The target is a nuclear transport factor 2 family protein from Gammaproteobacteria.

Target sequence: MISWRAALIAERESNPSRKLPFSEVEVTQDQAIALWKQEEQFWLRSADFYESNLAPGSLMVLPKPVGIMDREATIDSIRSGSRWKNVSFSAKHCVIPTPEMAALAYRVHADRGSSGTSYIAQCSSTYVRSNGQWLLVMHHQTPAGQGTEARA

Starting minibinder sequence: MRFSREEREKYIEIMERILEAYENGDDAVYDEIEPKDSFNAMQVIEEIAEELDEKSGGKSSKLSKLPAPGGAVFNFEENADFFADVLREVKQ

Folding the sequences together gives this model.
């Protein structure tokens, strides 16, 4: 097995401006901050934000009975529905394997600003960078409490 | 109110199909329903539940025992009884 960390560290030493993939040293705080802010905006903001920030062919993988929504269906649903008022992320992970791709994984707590139960889910999002902009390609939600037992 | 009376009638029928499919374990039915229609059907039920709760002054005992509507759309399996209870109330 080739030690890619050692090879990447050597490359960085010969070109100090180059960032290494897959290491904490190579995940910039600026890129991670931007991605988490973008993710938060997808939870809070309107259909105009979606239209500007969803990649062509993007997919939302949502819990049954909804299933998989394409870009057009997603924007239509956001336009006709209401948005989350408060959101917070925990258990946050950000991976930038190349300069043009990022993946986020996290737990969300979201509510609509009224009393009652928060929505809690484990989520992932995949982004591509296009013309200096991060566009969302795929988002997946698994509600907390997954592991539903088979019904008789 | 975000949905017209005509839209509500459509989505009530779709919600009935969703609940029947769930009770029967017939996942193929979900593939026959456009994802956004399933999403909207659940939102309509939440909207009706809020109206019923306001109309009753909070006296509807079944609705008062359920989670707040904001999370139910994304936690359908844990809230299937909530959706069924609201539908039962609407169809009286």
């Amino acid at each position: 097995m080739i030690s890619w960390r050692a090879a990447l560290i050597a490359e960085r030493e010969s070109n100090p401006s180059r960032k290494l993939p897959f290491s904490e040293v190579e995940v910039t705080q600026d890129q991670a901050i931007a991605l988490w802010k973008q993710e938060e905006q997808f939870w809070l903001r309107s259909a105009d934000f979606y239209e500007s920030n969803l990649a062509p062919g993007s997919l939302m993988v949502l819990p049954k009975p909804v299933g998989i929504m394409d870009r057009e269906a997603t924007i239509d649903s956001i336009r006709s529905g209401s948005r989350w008022k408060n959101v917070s992320f925990s258990a946050k992970h950000c991976v930038i394997p190349t300069p043009e791709m990022a993946a986020l994984a996290y737990r969300v707590h979201a509510d609509r600003g009224s009393s009652g139960t928060s929505y809690i889910a484990q989520c992932s999002s995949t982004y591509v960078r296009s013309n200096g902009q991060w566009l969302l390609v795929m988002h997946h939600q698994t509600p907390a409490g997954q592991g539903t037992e088979a019904r008789a | 109110m975000r949905f017209s009376r005509e839209e509500r009638e459509k989505y009530i029928e779709i919600m009935e199909r969703i609940l029947e499919a769930y009770e029967n374990g017939d996942d193929a039915v979900y593939d026959e329903i456009e994802p956004k229609d399933s999403f909207n059907a659940m939102q309509v039920i939440e909207e009706i539940a809020e109206e019923l709760d306001e109309k009753s002054g909070g006296k509807s005992s079944k609705l008062s025992k359920l989670p707040a509507p904001g999370g139910a759309v994304f936690n359908f399996e844990e809230n299937a009884d909530f959706f069924a209870d609201v539908l039962r109330e609407v169809k009286q």

All structures and binding outcomes described here were predicted by computation, and none was measured.

The first trial, G71Q, left predicted binding about the same. In a binder loop, G71 had only grazed the target's Y119, whereas the glutamine lay against target W84, T117 and Y119. The backbone of binder P69 also gained a hydrogen bond to target R112. The added contact brought no clear benefit, and the starting design remained the current lead.

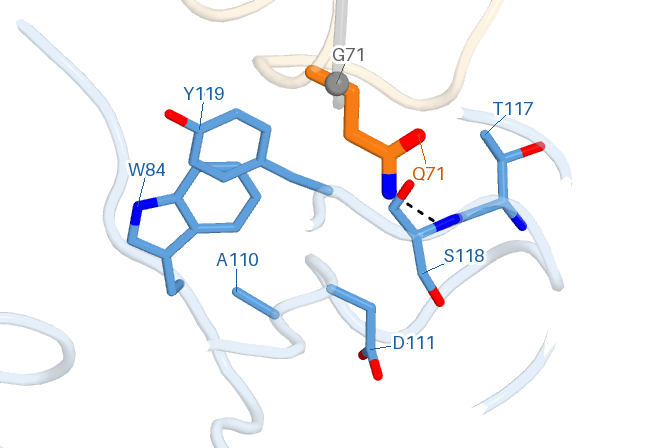
G71Q is shown near target W84, T117 and Y119, with the old side chain in gray, the new one in orange and target residues in blue. The close-ups each come from a single predicted structure, whose polar contacts are dashed; only those that persist from model to model count as bonds in the text.

Y22L, in the binder's first helix, was expected neither to help nor to hurt and was dropped. Neither side chain made lasting contact with the target, yet the binder settled differently. Its Q43 gained hydrogen bonds to the backbone of target S77 and G81, and its V73 met target L62, while its F74 left target Y119. These changes may have offset one another.

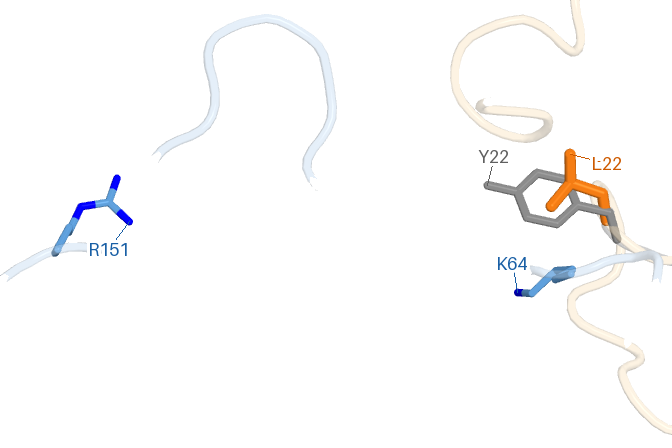
Y22L is shown with target K64 and R151.

D27W was predicted to weaken binding and was rejected. From the binder's second helix, D27 had formed a salt bridge with target K64. Tryptophan could rest against the lysine but could not pair with its charge. That probably mattered more than the contacts gained elsewhere, from binder R2 to target S82 and binder F74 to target P63.

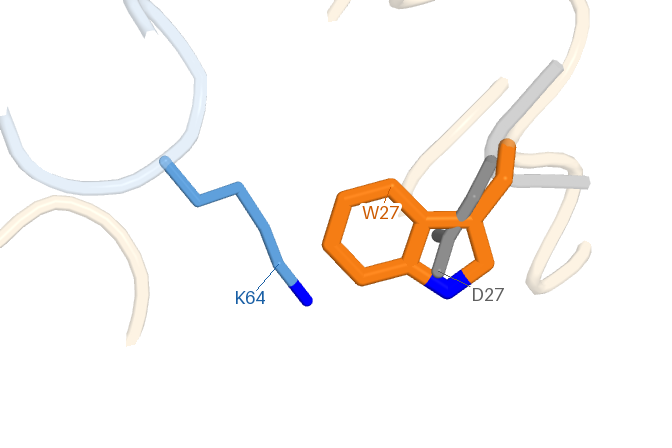
D27W is shown beside target K64.

With R2F+K36A+F74E, predicted binding hardly moved, and the lead stayed as it was. Binder position 2 lost its faint contact with target S80 and S82. Alanine at 36, in the third helix, gave up a salt bridge to target D76, and glutamate at loop position 74 kept target Y119 but lost W84. Binder Q43 again bonded to the backbone of target G81. The lost interactions seemed dispensable, although compensation within the set could not be excluded.

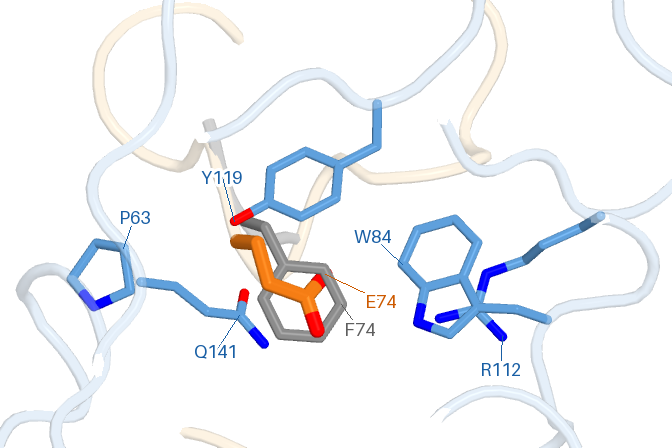
F74E is shown among target P63, W84, R112 and Y119.

F74A on its own gave no clear predicted gain or loss and was not kept. Like phenylalanine, alanine sat against target W84 and Y119, and the backbone of binder P69 bonded to target R112. This aromatic patch apparently did not need an aromatic partner.

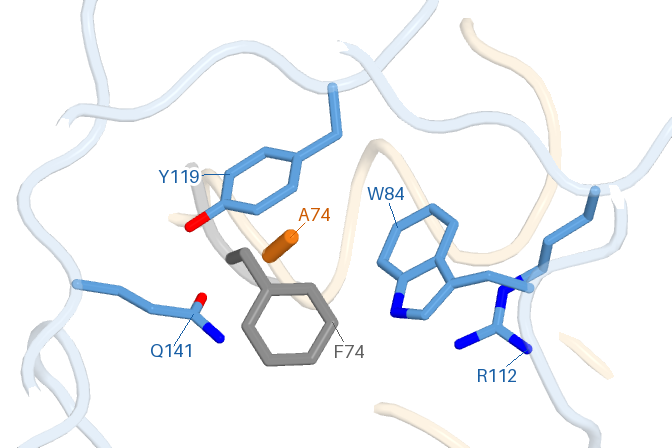
F74A is shown near target W84, R112 and Y119.

P35N+S38R+E77P produced a large predicted loss and was discarded. In the lead, binder P35 had nestled against target V66, I68 and M69, binder S38 against target P65 and V66, and binder E77 had formed a salt bridge with target K64. The variant could not be placed reliably on the target. A polar group on a hydrophobic patch, a bulky charge replacing a small serine, and a helix-breaking proline replacing an acid were all plausible causes, but this trial could not separate them.

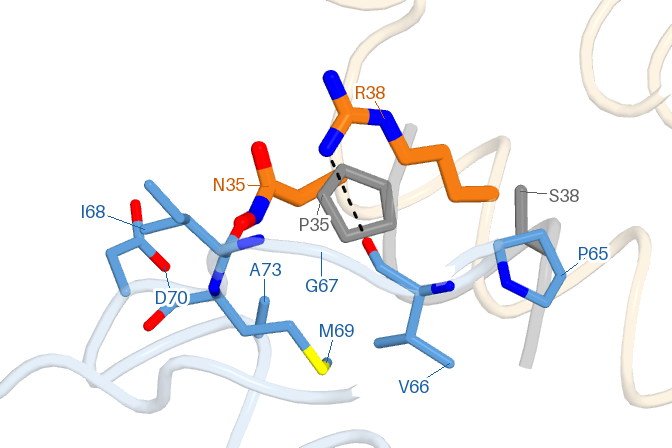
P35N and S38R are shown along target P65, V66, I68 and M69.

K36Y made little difference to predicted binding, so the lysine stayed. Tyrosine exchanged the salt bridge with target D76 for contact with target A73 and D76. Together with the earlier set containing K36A, this suggested that the charge pair was optional.

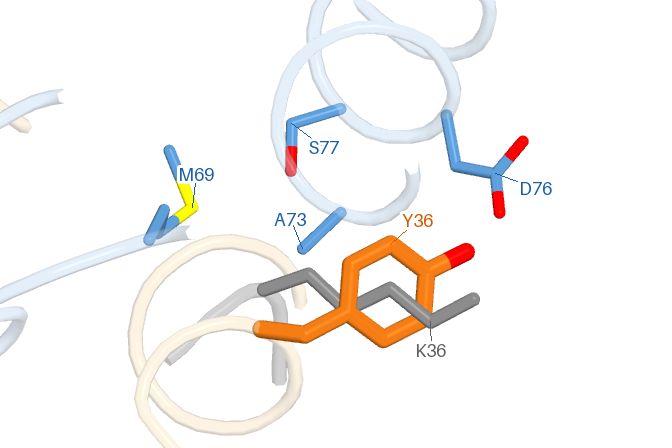
K36Y is shown facing target A73, D76 and S77.

P35F was expected to hurt badly and was rejected. With just this change at the binder's contact with target V66, I68 and M69, no dependable binding arrangement emerged. Phenylalanine is hydrophobic too, so the likely requirement was proline's compact shape or its restraint on the backbone of the third helix.

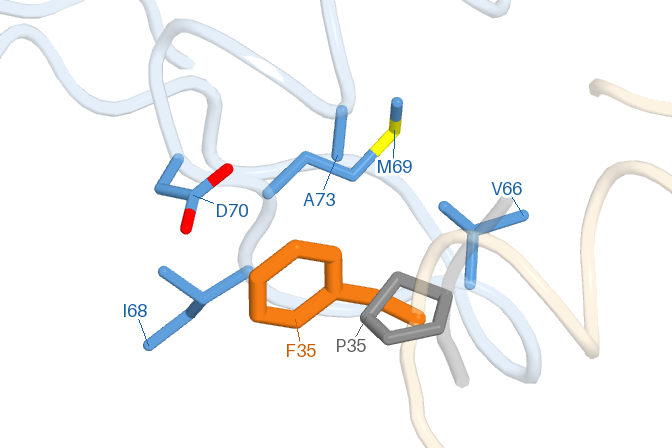
P35F is shown beside target V66, I68 and M69.

For F74V the prediction was essentially unchanged, as was the lead. Valine preserved the contacts with target W84 and Y119, while binder P69 leaned on target R112 and bonded to it through the backbone. Phenylalanine, alanine and valine thus appeared about equally suitable here.

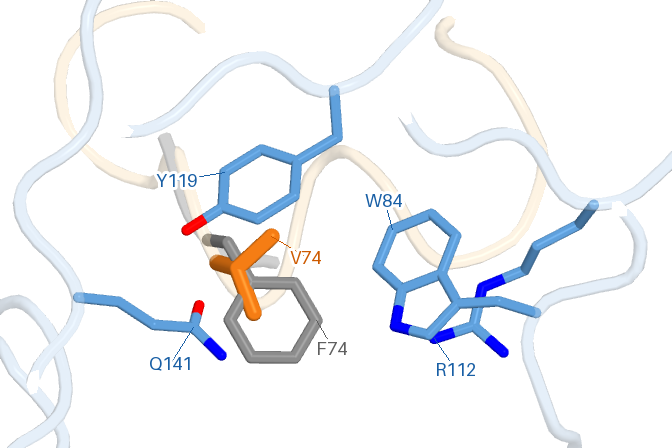
F74V is shown with target W84, R112 and Y119.

Y30R gave a predicted loss and was set aside. The tyrosine, in the binder's second helix, had covered target K64 and P65. Arginine gave up that packing and brought a positive charge close to the lysine, both probably unfavorable. New contacts elsewhere, including a salt bridge from binder E46 to target R112, did not make up the difference.

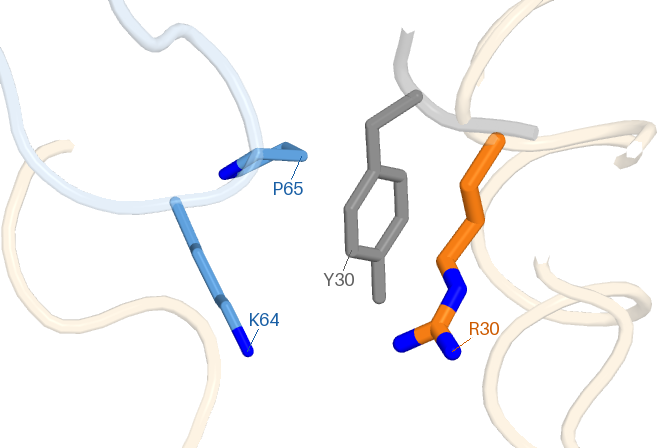
Y30R is shown next to target K64 and P65.

P35I+N40L+N75I was predicted to weaken binding sharply and went no further. The binder lacked a well-defined position on the target, so there were no new contacts to interpret. Binder N40 and N75 had only brushed target S80 and P143, respectively. Given the P35F result, removing the proline was the main suspect, though the other mutations could have contributed.

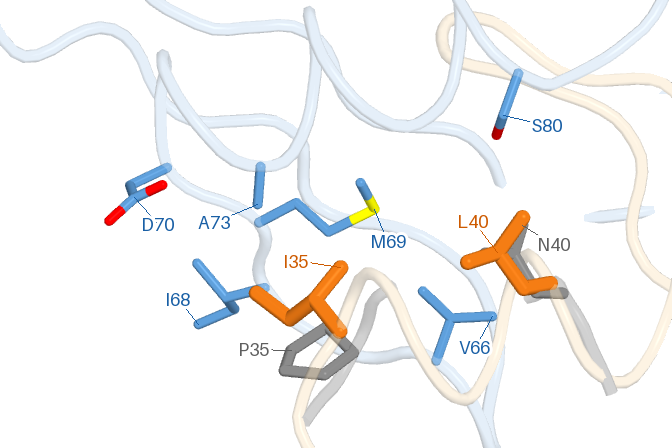
P35I and N40L are shown with the variant laid onto the earlier design's pose, near target V66, I68, M69 and S80.

D27E+V44A+P67L brought a predicted gain and became the current lead. Glutamate at binder position 27 kept the salt bridge to target K64 and, being longer than aspartate, also lay against the lysine. Binder position 44 stayed clear of the target, position 67 lost a marginal contact with target T117, and binder F74 picked up target P63. Combining charge pairing with packing was an attractive explanation, since tryptophan had offered packing alone, but no variant isolated D27E.

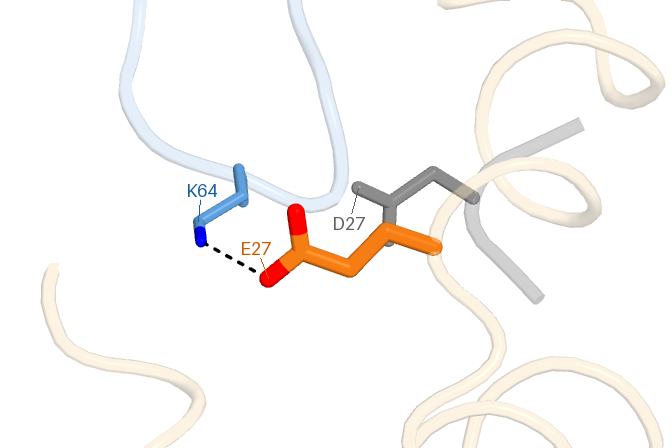
D27E is shown beside target K64.

On this background, Y30G caused a large predicted loss and was not carried forward. Glycine left nothing to cover target K64 and P65, and binder F74 came away from target L62 and P63. Gains elsewhere, such as a backbone hydrogen bond between binder G70 and target S118, fell short. As with Y30R, the missing ring probably mattered, and glycine may also have loosened the helix.

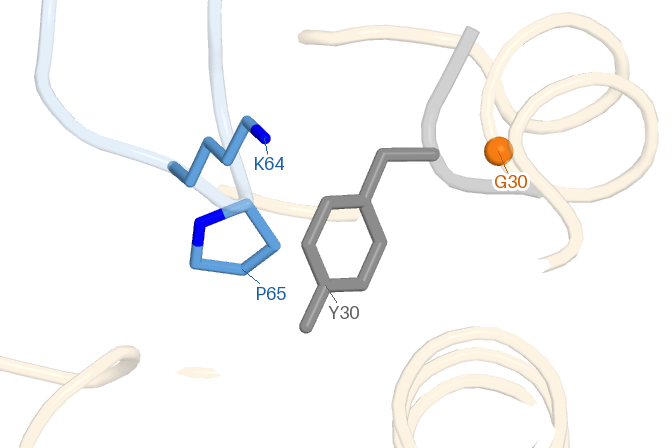
Y30G is shown with target K64 and P65.

F76N was expected to hurt, and the lead was retained. The phenylalanine, in the binder's fifth helix, had rested on target P65, whereas asparagine merely skimmed target Q146. The binder repositioned, its F74 leaving target L62, P63 and W84 for P65. This suggested that the target proline favored hydrophobic cover, which a small polar side chain could not supply.

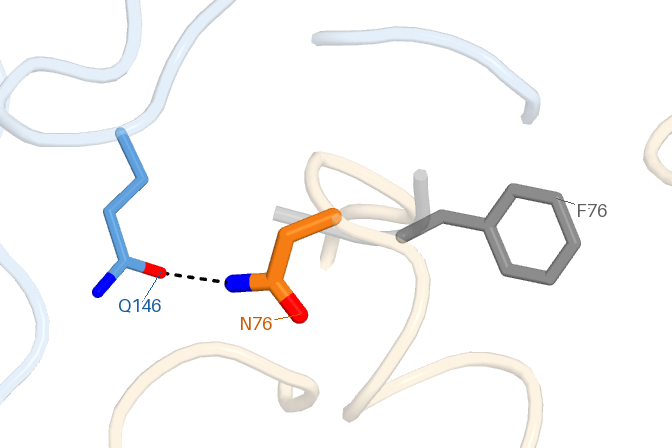
F76N is shown near target Q146, with the old binder laid onto the new pose.

G70D was predicted to strengthen binding and was adopted into the lead. The binder's loop glycine had made only glancing contact with target W84, R112, T117 and Y119. Aspartate fitted against target D111, R112 and T117, hydrogen bonding to S115 and to the backbone of R112, while its own backbone bonded to T117. Neighboring binder P69 also reached target T117. This network presumably anchored the loop well enough to outweigh the nearby negative charge of target D111.

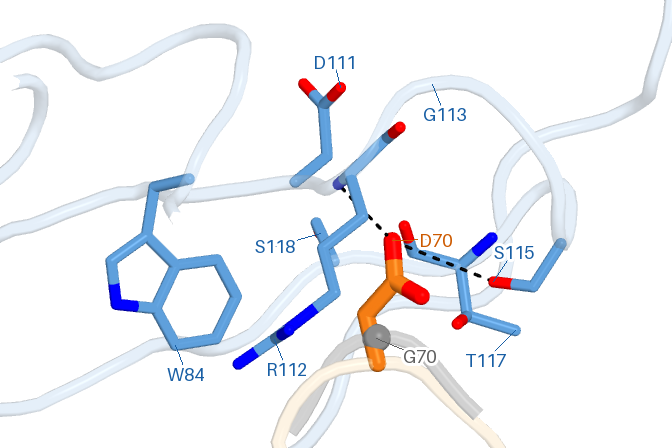
G70D is shown among target D111, R112, S115 and T117.

E78A was neutral in the prediction and was not adopted. The glutamate, in the binder's fifth helix, had lightly touched target Q146, and alanine no longer reached it. Binder N75 gained contact with target P143 as binder P69 lost target T117. The glutamate seemed to contribute little directly.

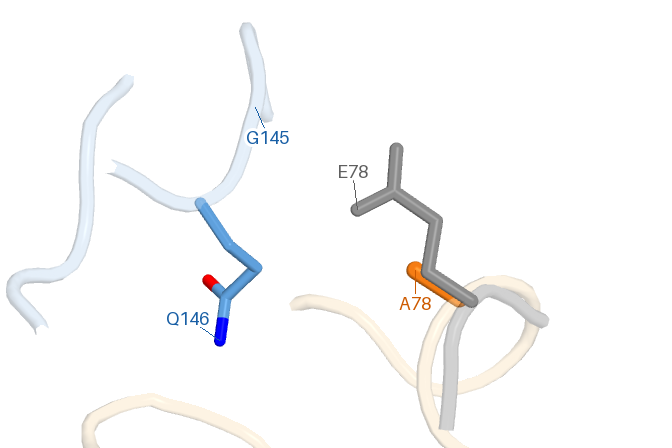
E78A is shown near target G145 and Q146.

I18L was expected to help and joined the current lead. From the binder's first helix, both isomers contacted target P65. With leucine, binder S38 regained contact with that proline, and binder Q43 bonded to the backbone of target S77. Moving the side chain's branch point may have let the helices seat more snugly, though the contacts at position 18 did not themselves explain the gain.

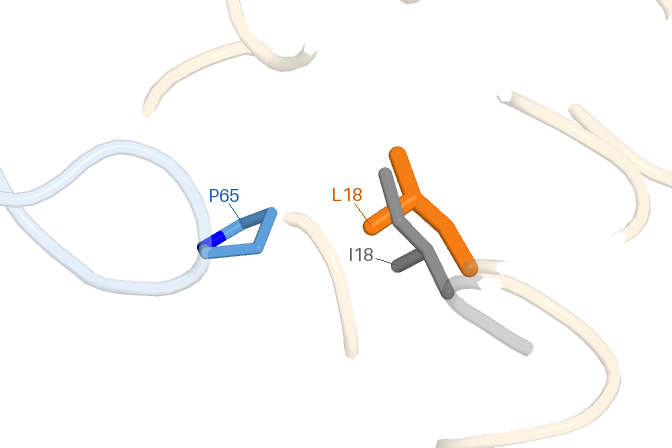
I18L is shown against target P65.

E78D led to a predicted loss and was rejected. The shorter acid lost the slight contact with target Q146, and hydrogen bonds disappeared from binder Q43 to target S77 and from binder D70 to target T117. Alanine had also lost Q146 without penalty, albeit in the previous lead, so reach was an unlikely explanation. Aspartate's poorer suitability for a helix may instead have disturbed the interface indirectly.

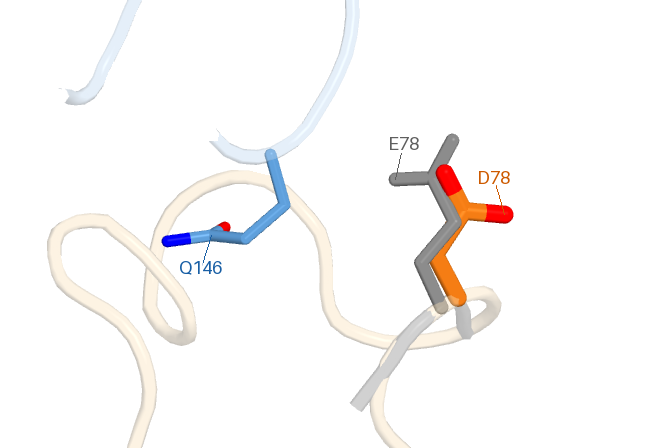
E78D is shown with target Q146.

The best design overall carried I18L+D27E+V44A+P67L+G70D. It was predicted to bind far better than the starting design, with a confidently modelled interface.

Final sequence: MRFSREEREKYIEIMERLLEAYENGDEAVYDEIEPKDSFNAMQAIEEIAEELDEKSGGKSSKLSKLLAPDGAVFNFEENADFFADVLREVKQ

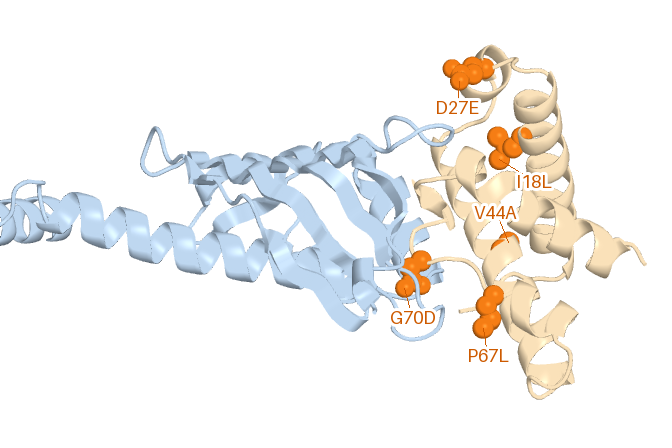
The final complex is shown with the target in pale blue, the binder in pale orange and the side chains that differ from the start as orange spheres.

Taken together, the predictions favored a close, largely hydrophobic fit around the target's loop from K64 to M69. Target P65 was surrounded by binder L18, Y30, S38, M42 and F76. Leucine was preferred to isoleucine at 18, and the aromatic rings at 30 and 76 were worth keeping. Binder P35 and F39 covered target V66 and its neighbors, and every variant lacking that proline suffered a large predicted loss. Target K64 favored acidic partners, supplied by binder E27 and E77, although glutamate at 27 was tested only alongside other mutations and the acid at 77 was never changed alone.

At a second patch, the predictions favored aspartate at binder position 70, hydrogen bonding to target R112, S115 and T117. Binder N40, Q43 and E46 added polar contacts with target S77 and R112, but their individual worth was not established. Binder positions 22, 36, 71 and 74 tolerated the changes tried, so extra contact alone was no guarantee of a gain. The changes to avoid were replacing binder P35, removing the acid at 27, putting arginine or glycine at 30, placing asparagine at 76, and shortening the helical glutamate at 78 to aspartate.